The target is an (S)-ureidoglycine aminohydrolase cupin domain-containing protein from Gammaproteobacteria.

Target sequence: MNQKLTVFRELDIQPVRDLPFFEEVLEGTPHTLTSKYYHDEQQGRISGEWEASVGAWRIDYKVWEFCHVLGGRCVIELEGCAPVTLAAGDTFIIEPGAKGKWTVLEDMKKNFVILLPAS

Starting nanobody, numbered sequentially along the chain: QVQLVESGGGLVQAGGSLRLSCAASGISVSLVIMAWYRQDPGKQRALVARITTSGRTIYDDSVKGRFTISRDNAKNTVHLQMNSLKPEDTAVYYCNARWSQVPLDYWGQGTQVTVSS

A model of the two together, with the target as the first chain:
Amino acid sequence: MNQKLTVFRELDIQPVRDLPFFEEVLEGTPHTLTSKYYHDEQQGRISGEWEASVGAWRIDYKVWEFCHVLGGRCVIELEGCAPVTLAAGDTFIIEPGAKGKWTVLEDMKKNFVILLPAS
Amino acid sequence: QVQLVESGGGLVQAGGSLRLSCAASGISVSLVIMAWYRQDPGKQRALVARITTSGRTIYDDSVKGRFTISRDNAKNTVHLQMNSLKPEDTAVYYCNARWSQVPLDYWGQGTQVTVSS
Repeated sequence: MNQKLTVFRELDIQPVRDLPFFEEVLEGTPHTLTSKYYHDEQQGRISGEWEASVGAWRIDYKVWEFCHVLGGRCVIELEGCAPVTLAAGDTFIIEPGAKGKWTVLEDMKKNFVILLPAS
Repeated sequence: QVQLVESGGGLVQAGGSLRLSCAASGISVSLVIMAWYRQDPGKQRALVARITTSGRTIYDDSVKGRFTISRDNAKNTVHLQMNSLKPEDTAVYYCNARWSQVPLDYWGQGTQVTVSS
């Protein structure tokens, strides 16, 4: 079925919930859950919802990601940059090459769009 | 379209060595976390060794000092050098590739390692 419009609430498929690998856990015992509502494997485009518990981990981004925080609070500190606190209502982009630390201060949830690099 | 193909398993006497290889296609090993897992019959897969995109390595305590994970970006392969093998190292070994930013991972078909006394 070729769909040009995908409405997440109308999907009759099982959301993918999974725990990602961290590059390195730095604080606590964080876990994440991801519901992949959209995944175009050929074009490397992924979108959905993501949840994370309190903790901190190292990031080394190899993808482009747009995020919209739906709840909770986190701090992202990229190498050589001041830390940035992000909370519900905030939107941001992380680009490939970003390295640093992601700290979740309050269990958080976000919508996201990920673009995987071309093969 | 992403494929991981393991090779290098087999039968070896205790104290011997094996080198497992994982050839990747459809994905660059430099962009993902690569890992080796083992599976015993009736059990869940367990982490043996992991190498992150930054080159950090993590090993299960039972293999520290004996096994080495490495990545060859030019050949798009990952290896597990297994030295001083013991009968308890007998298992099916699986290559795994995973994006750290999204729960999207890939598994190979596995390769059998059998260590005889």

Every structure and binding effect described here is a computational prediction, not a measurement.

## Design 1: T52S

The starting nanobody is the first reference, and its T52, in CDR2, only grazes target E23. Computed against the reference, T52S is flat for binding, so it is not kept. S52 rests against E23, as do binder T53 and S100, while binder Q101 loses its hydrogen bond to the backbone of target D60. Gains and losses may cancel.

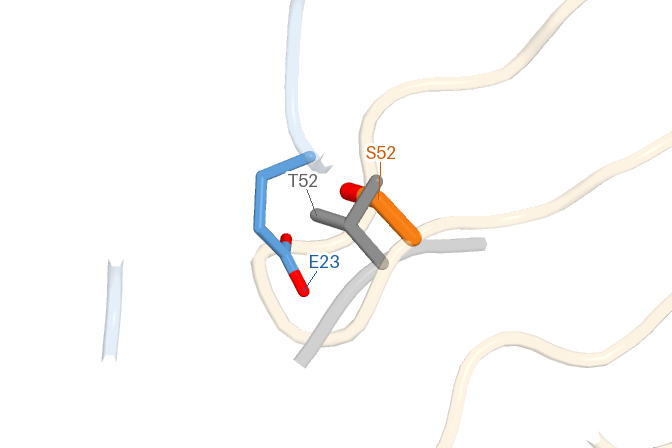
T52S beside target E23, with the old side chain gray, the new one orange and target residues blue. Only one of the repeated predictions is pictured each time, with dashes for its possible hydrogen bonds; some don't hold up in repeat predictions, and the text doesn't count them.

## Design 2: P103I

CDR3 residue P103 lies against target D18 and T34, and its backbone hydrogen-bonds to target K36. From what the model says, P103I likely has no effect on binding, and proline stays. Isoleucine preserves these contacts and also reaches target V16, so the proline ring seems dispensable.

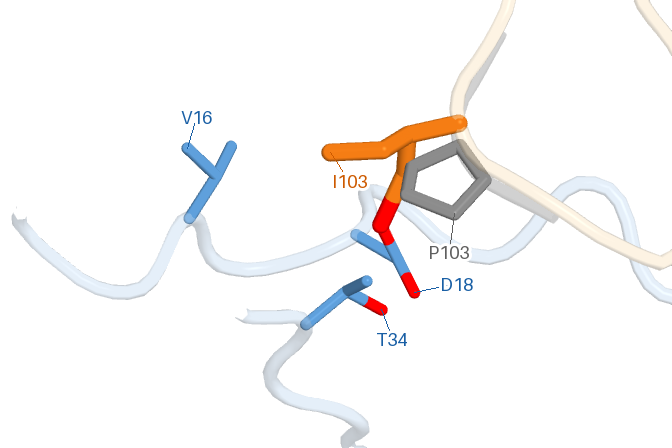
P103I with target V16, D18 and T34.

## Design 3: I33L

I33, in CDR1, sits against target F21. I33L is expected to leave binding as is, and the reference stands. Leucine meets the same aromatic ring, which apparently suits either of these similar hydrophobic side chains.

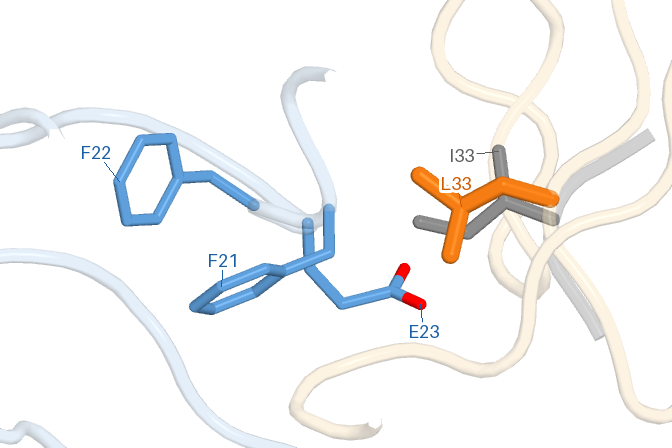
I33L with target F21, F22 and E23.

## Design 4: R98L

R98, in CDR3, forms a salt bridge with target D18 and leans on target P20 and F21. The computed effect of R98L is neutral, and arginine stays. Leucine gives up the bridge but retains the nonpolar contacts, while binder S100 gains a hydrogen bond to target E23. The bridge may add little, or its loss may be offset.

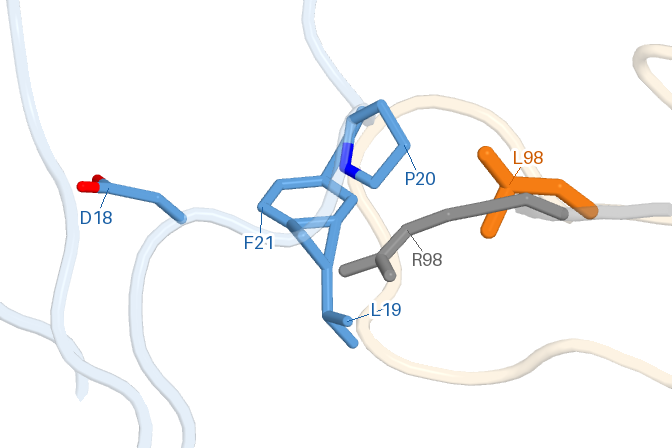
R98L with target D18, P20 and F21.

## Design 5: L31M

CDR1 residue L31 touches target K62 and P117. According to the model, L31M likely makes no difference to binding, so it is dropped. Methionine keeps K62 and loses P117, suggesting some latitude in how this spot is filled.

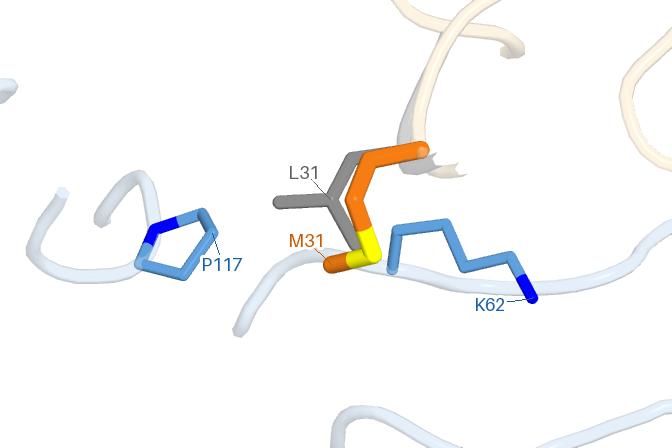
L31M with target K62 and P117.

## Design 6: T53S

T53, in CDR2, hydrogen-bonds to target E23 and D60 and lies against target K62. T53S is expected to leave binding unchanged, and the reference holds. Serine is only just in reach of these residues, which suggests that threonine's hydrogen bonds contribute little net benefit.

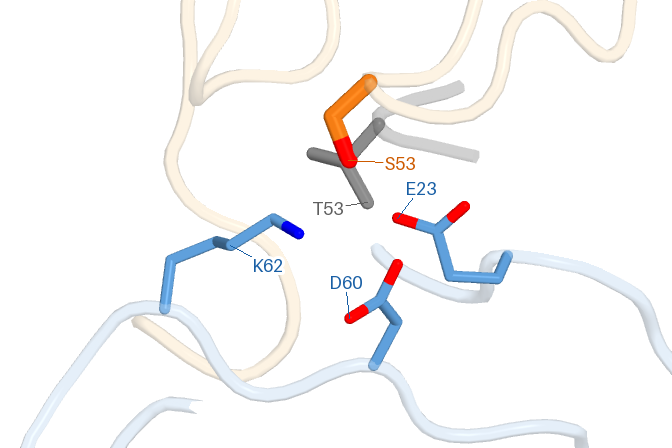
T53S with target E23, D60 and K62.

## Design 7: T53L

This swap also replaces T53, with its hydrogen bonds to target E23 and D60 and its contact with target K62. Computed against the reference, T53L is positive for binding, and this design becomes the reference. Leucine fits against all of these residues and hydrogen-bonds to E23 through its own backbone. Charged side chains have nonpolar stems, and covering them plausibly pays more than the hydroxyl of threonine or serine, which competes with water for partners.

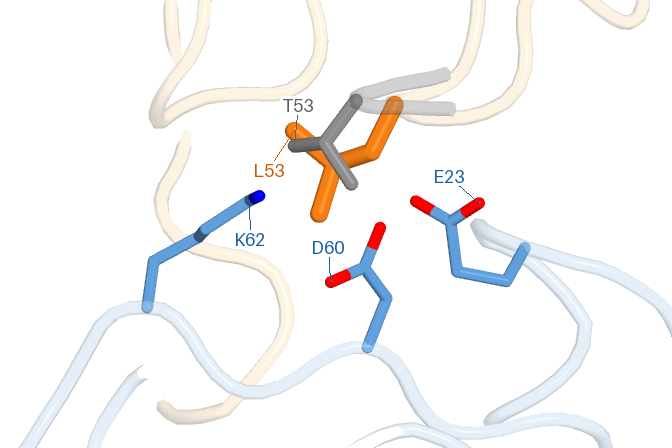
T53L with target E23, D60 and K62.

## Design 8: S54M

In the reference, CDR2 residue S54 hydrogen-bonds to target E23 through both backbone and side chain. From what the model says, S54M likely enhances binding, and it is carried forward with L53. Methionine keeps the backbone bond and stretches across target E23, R58, D60 and K99. Binder R56 trades its salt bridge with target E24 for a hydrogen bond to the E23 backbone. A long, flexible, uncharged side chain seems well suited to covering this patch of mixed charges.

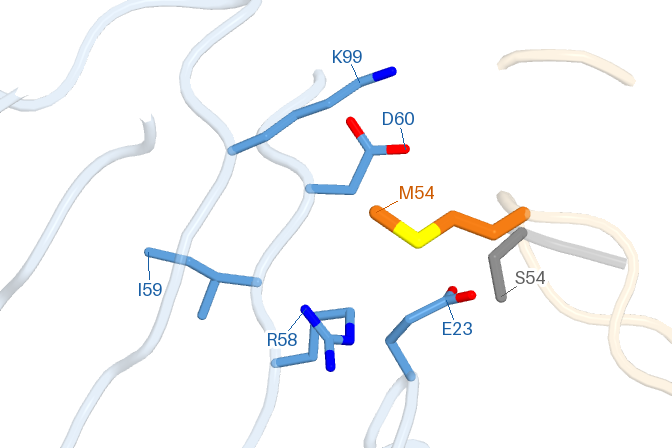
S54M with target E23, R58, D60 and K99.

## Design 9: M54H

M54 now spans target E23, R58, D60 and K99. M54H is expected to weaken binding, so methionine stays. Histidine holds on to E23 alone, backbone bond included, and binder R56 loses its bond to the E23 backbone. The stiffer, more polar ring probably cannot follow the surface as methionine does.

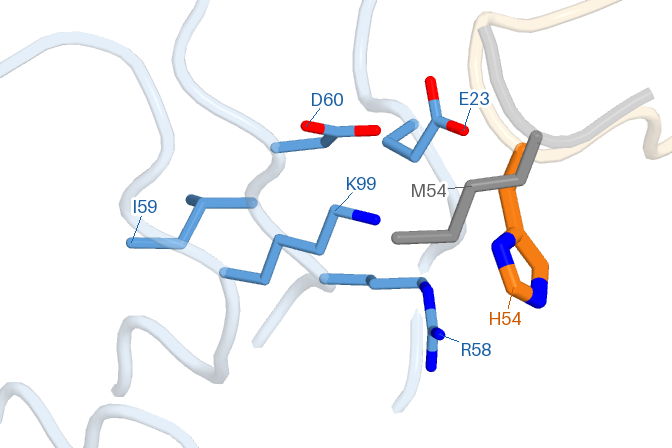
M54H with target E23, R58, D60 and K99.

## Design 10: I27R

I27, in CDR1, just brushes S119 at the target's C-terminus. Relative to the reference, I27R computes as flat for binding and is not adopted. Arginine adds a hydrogen bond to the backbone of target P117, but at the edge of the interface water may serve that group equally well.

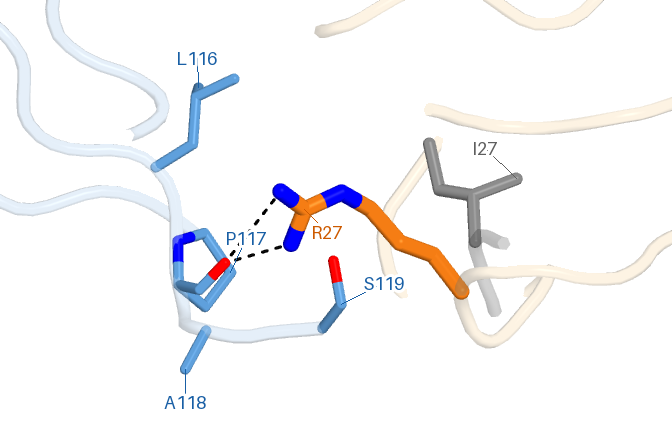
I27R with target L116, P117, A118 and S119.

## Design 11: M54E

This swap puts an acid in place of M54, which covers target E23, R58, D60 and K99. The model indicates that M54E likely diminishes binding, and the reference stands. Glutamate loses that coverage and lands near the like charge of D60. Binder L53 and R56 also lose their hydrogen bonds to E23. Repulsion probably compounds the lost packing, despite the basic residues nearby and new contacts from binder I58 to target F22 and E23.

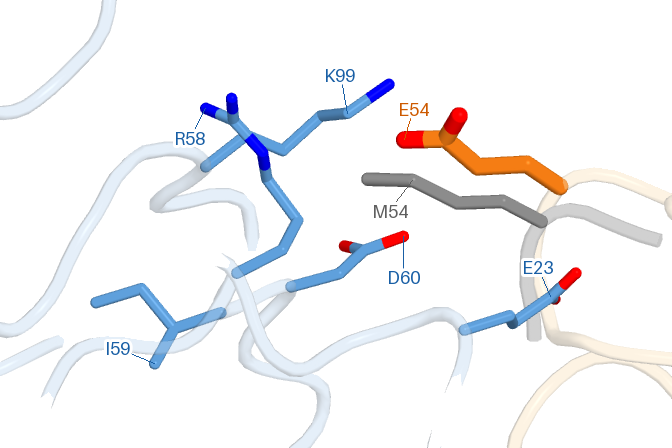
M54E with target E23, R58, D60 and K99.

## Design 12: G26S

G26, in CDR1, makes only glancing contact with target S119. G26S is expected to leave binding as is, so glycine stays. Serine comes no closer to a real contact, and the position appears too peripheral for a small swap to matter.

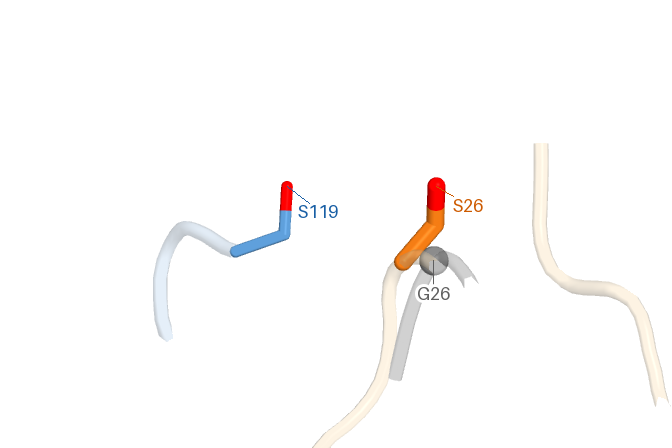
G26S beside target S119.

## Design 13: R56W

CDR2 residue R56 hydrogen-bonds to the backbone of target E23 and rests on target E24. Computed against the reference, R56W is negative for binding and is set aside. Tryptophan merely skims E23, and binder M54 loses its contacts with target E23 and K99. A flexible, positive hydrogen-bond donor probably suits this acidic loop better than a bulky ring.

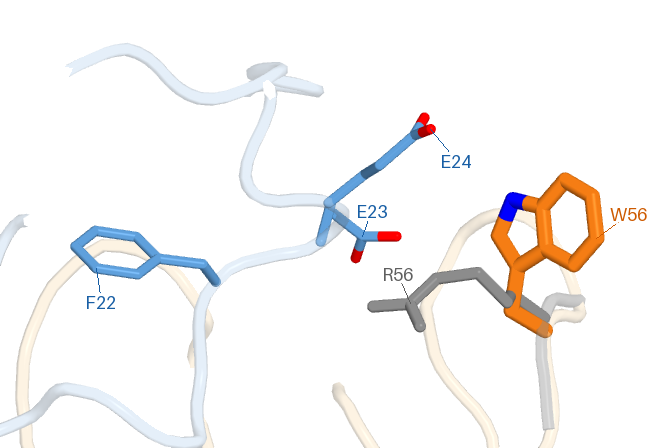
R56W with target F22, E23 and E24.

## Design 14: V102W

V102, in CDR3, nestles against target K36, I46 and I114. From what the model says, V102W likely reduces binding, so valine stays. Tryptophan keeps I114 but turns toward target Y61 and V63. Binder Q101 loses V63, and binder L104 moves from target H39 to K36 and I46. The ring seems too large for valine's place and displaces its neighbors.

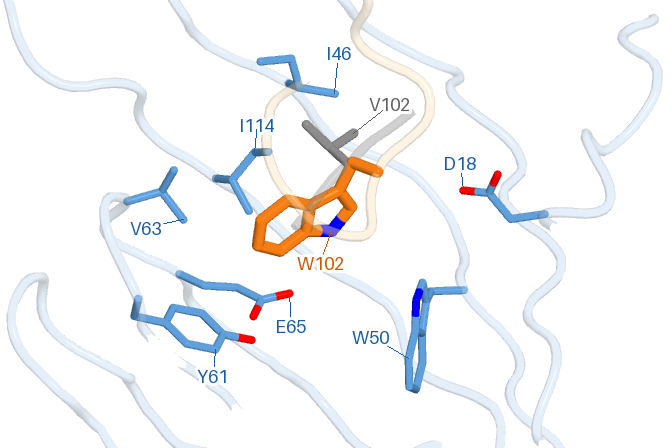
V102W with target I46, Y61, V63 and I114 among the surrounding residues.

## Design 15: W99E

Binder W99, in CDR3, lies across target V63, L116 and P117. W99E is expected to weaken binding sharply and is discarded. The model cannot place this nanobody on the target with confidence, so there are no new contacts to interpret. Replacing a broad aromatic face with a charge on this hydrophobic patch probably removes an anchor.

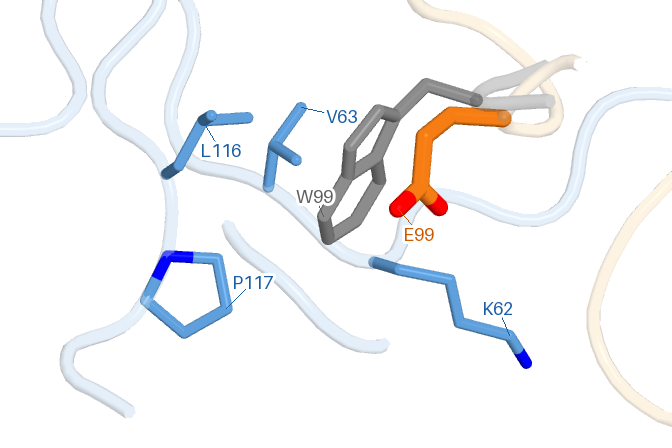
W99E with target K62, V63, L116 and P117.

## Design 16: R98W

In the current reference, R98 pairs with target D18 and touches target F21. The computed effect of R98W is strongly negative for binding, and arginine stays. Tryptophan meets target L19 and F21 without the salt bridge, while binder M54, Q101 and V102 lose contact with target E23, V63 and K36, respectively. Leucine also lacks the bridge yet is predicted to be neutral in the starting nanobody, so bulk is the likelier problem.

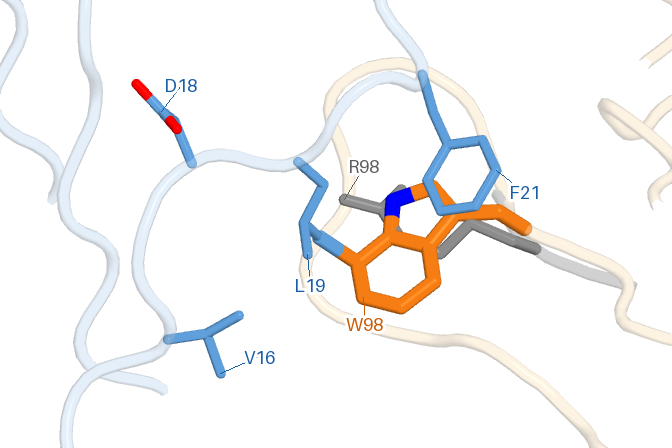
R98W with target D18, L19 and F21.

## Design 17: T52S

With L53 and M54 beside it, binder T52 both touches and hydrogen-bonds to target E23. The model suggests that T52S likely enhances binding here, and this design becomes the reference. Serine keeps the hydrogen bond and contacts target F22, while binder R50 switches from target F21 to F22. Removing a methyl group may let F22 settle against CDR2. The same swap is computed as flat in design 1, so its value appears to depend on the neighboring swaps.

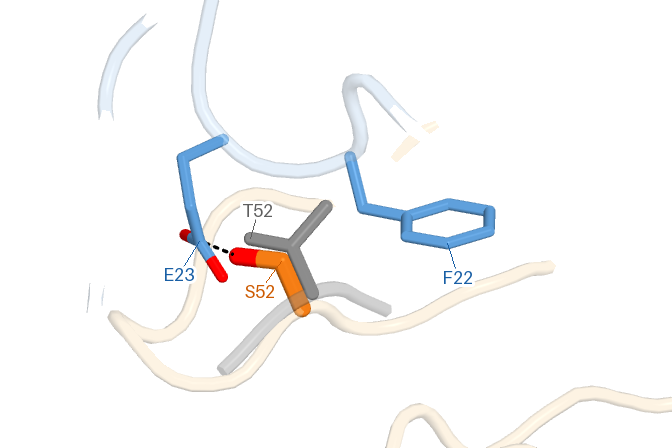
T52S with target F22 and E23.

## Design 18: R50L

R50, in CDR2, now lies against target F22. R50L is expected to weaken binding, so it is not kept. Leucine meets target F21 instead, and binder S52 also loses F22. Arginine's length and flat, charged tip may hold that ring in a way leucine cannot.

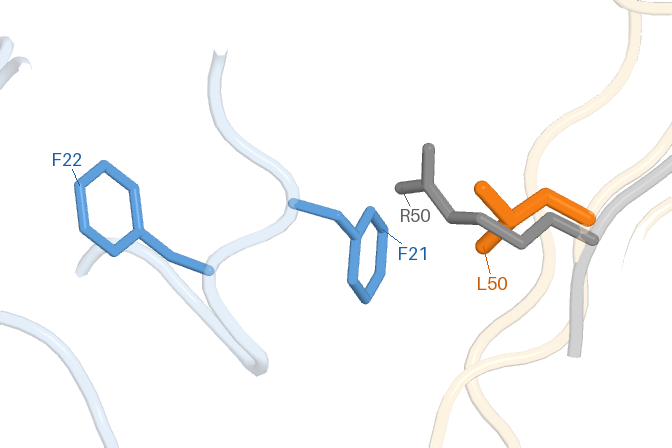
R50L with target F21 and F22.

## Design 19: M54S

This swap restores the starting serine in place of M54, which now covers target E23, R58 and D60. Computed against the reference, M54S is strongly negative for binding, and methionine stays. Serine hydrogen-bonds to E23 through backbone and side chain, but the nanobody shifts. Binder I33 and R50 no longer pack against target F22, and binder L31 leaves target P117. Methionine's reach seems to steady the whole arrangement.

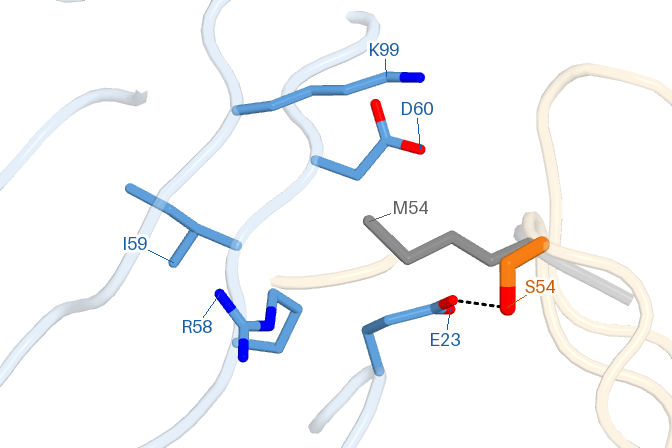
M54S with target E23, R58 and D60.

## What this target wants

The best design overall is design 17, which combines T52S, T53L and S54M. It is predicted to bind far better than the starting nanobody, and its interface is modelled with confidence.

Final sequence: QVQLVESGGGLVQAGGSLRLSCAASGISVSLVIMAWYRQDPGKQRALVARISLMGRTIYDDSVKGRFTISRDNAKNTVHLQMNSLKPEDTAVYYCNARWSQVPLDYWGQGTQVTVSS

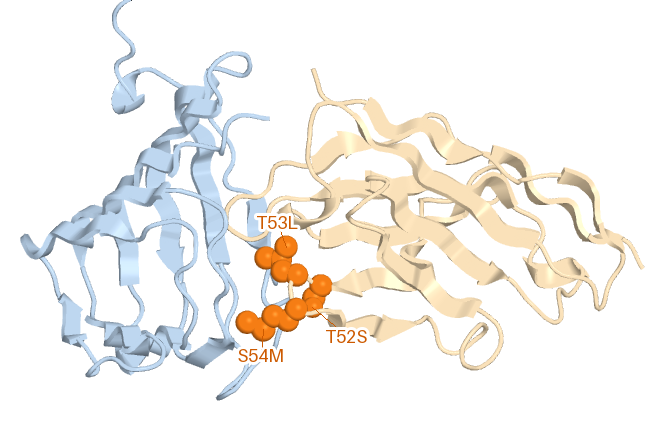
The final complex, with the target pale blue, the binder pale orange and side chains that differ from the start shown as orange spheres.

In CDR2, the predictions favor nonpolar side chains that cover the charged surface around target E23 and D60 while their backbones hydrogen-bond to E23: leucine at binder position 53 and the longer methionine at 54. With those in place, they favor a small serine at 52 and arginine at 50 against target F22, plus arginine at 56 beside the acidic loop.

In CDR3, the predictions favor keeping the large aromatic W99 on target V63, L116 and P117, and the compact V102 against target K36, I46 and I114. Binder position 98 accepts arginine or, in the starting nanobody, leucine. The swaps tried at binder positions 26, 27, 31, 33 and 103 make little computed difference.

The predictions argue against glutamate at binder positions 54 and 99, serine or histidine at 54, leucine at 50, and tryptophan at 56, 98 or 102. On this target, added hydrophobic surface is predicted to help only where its shape fits.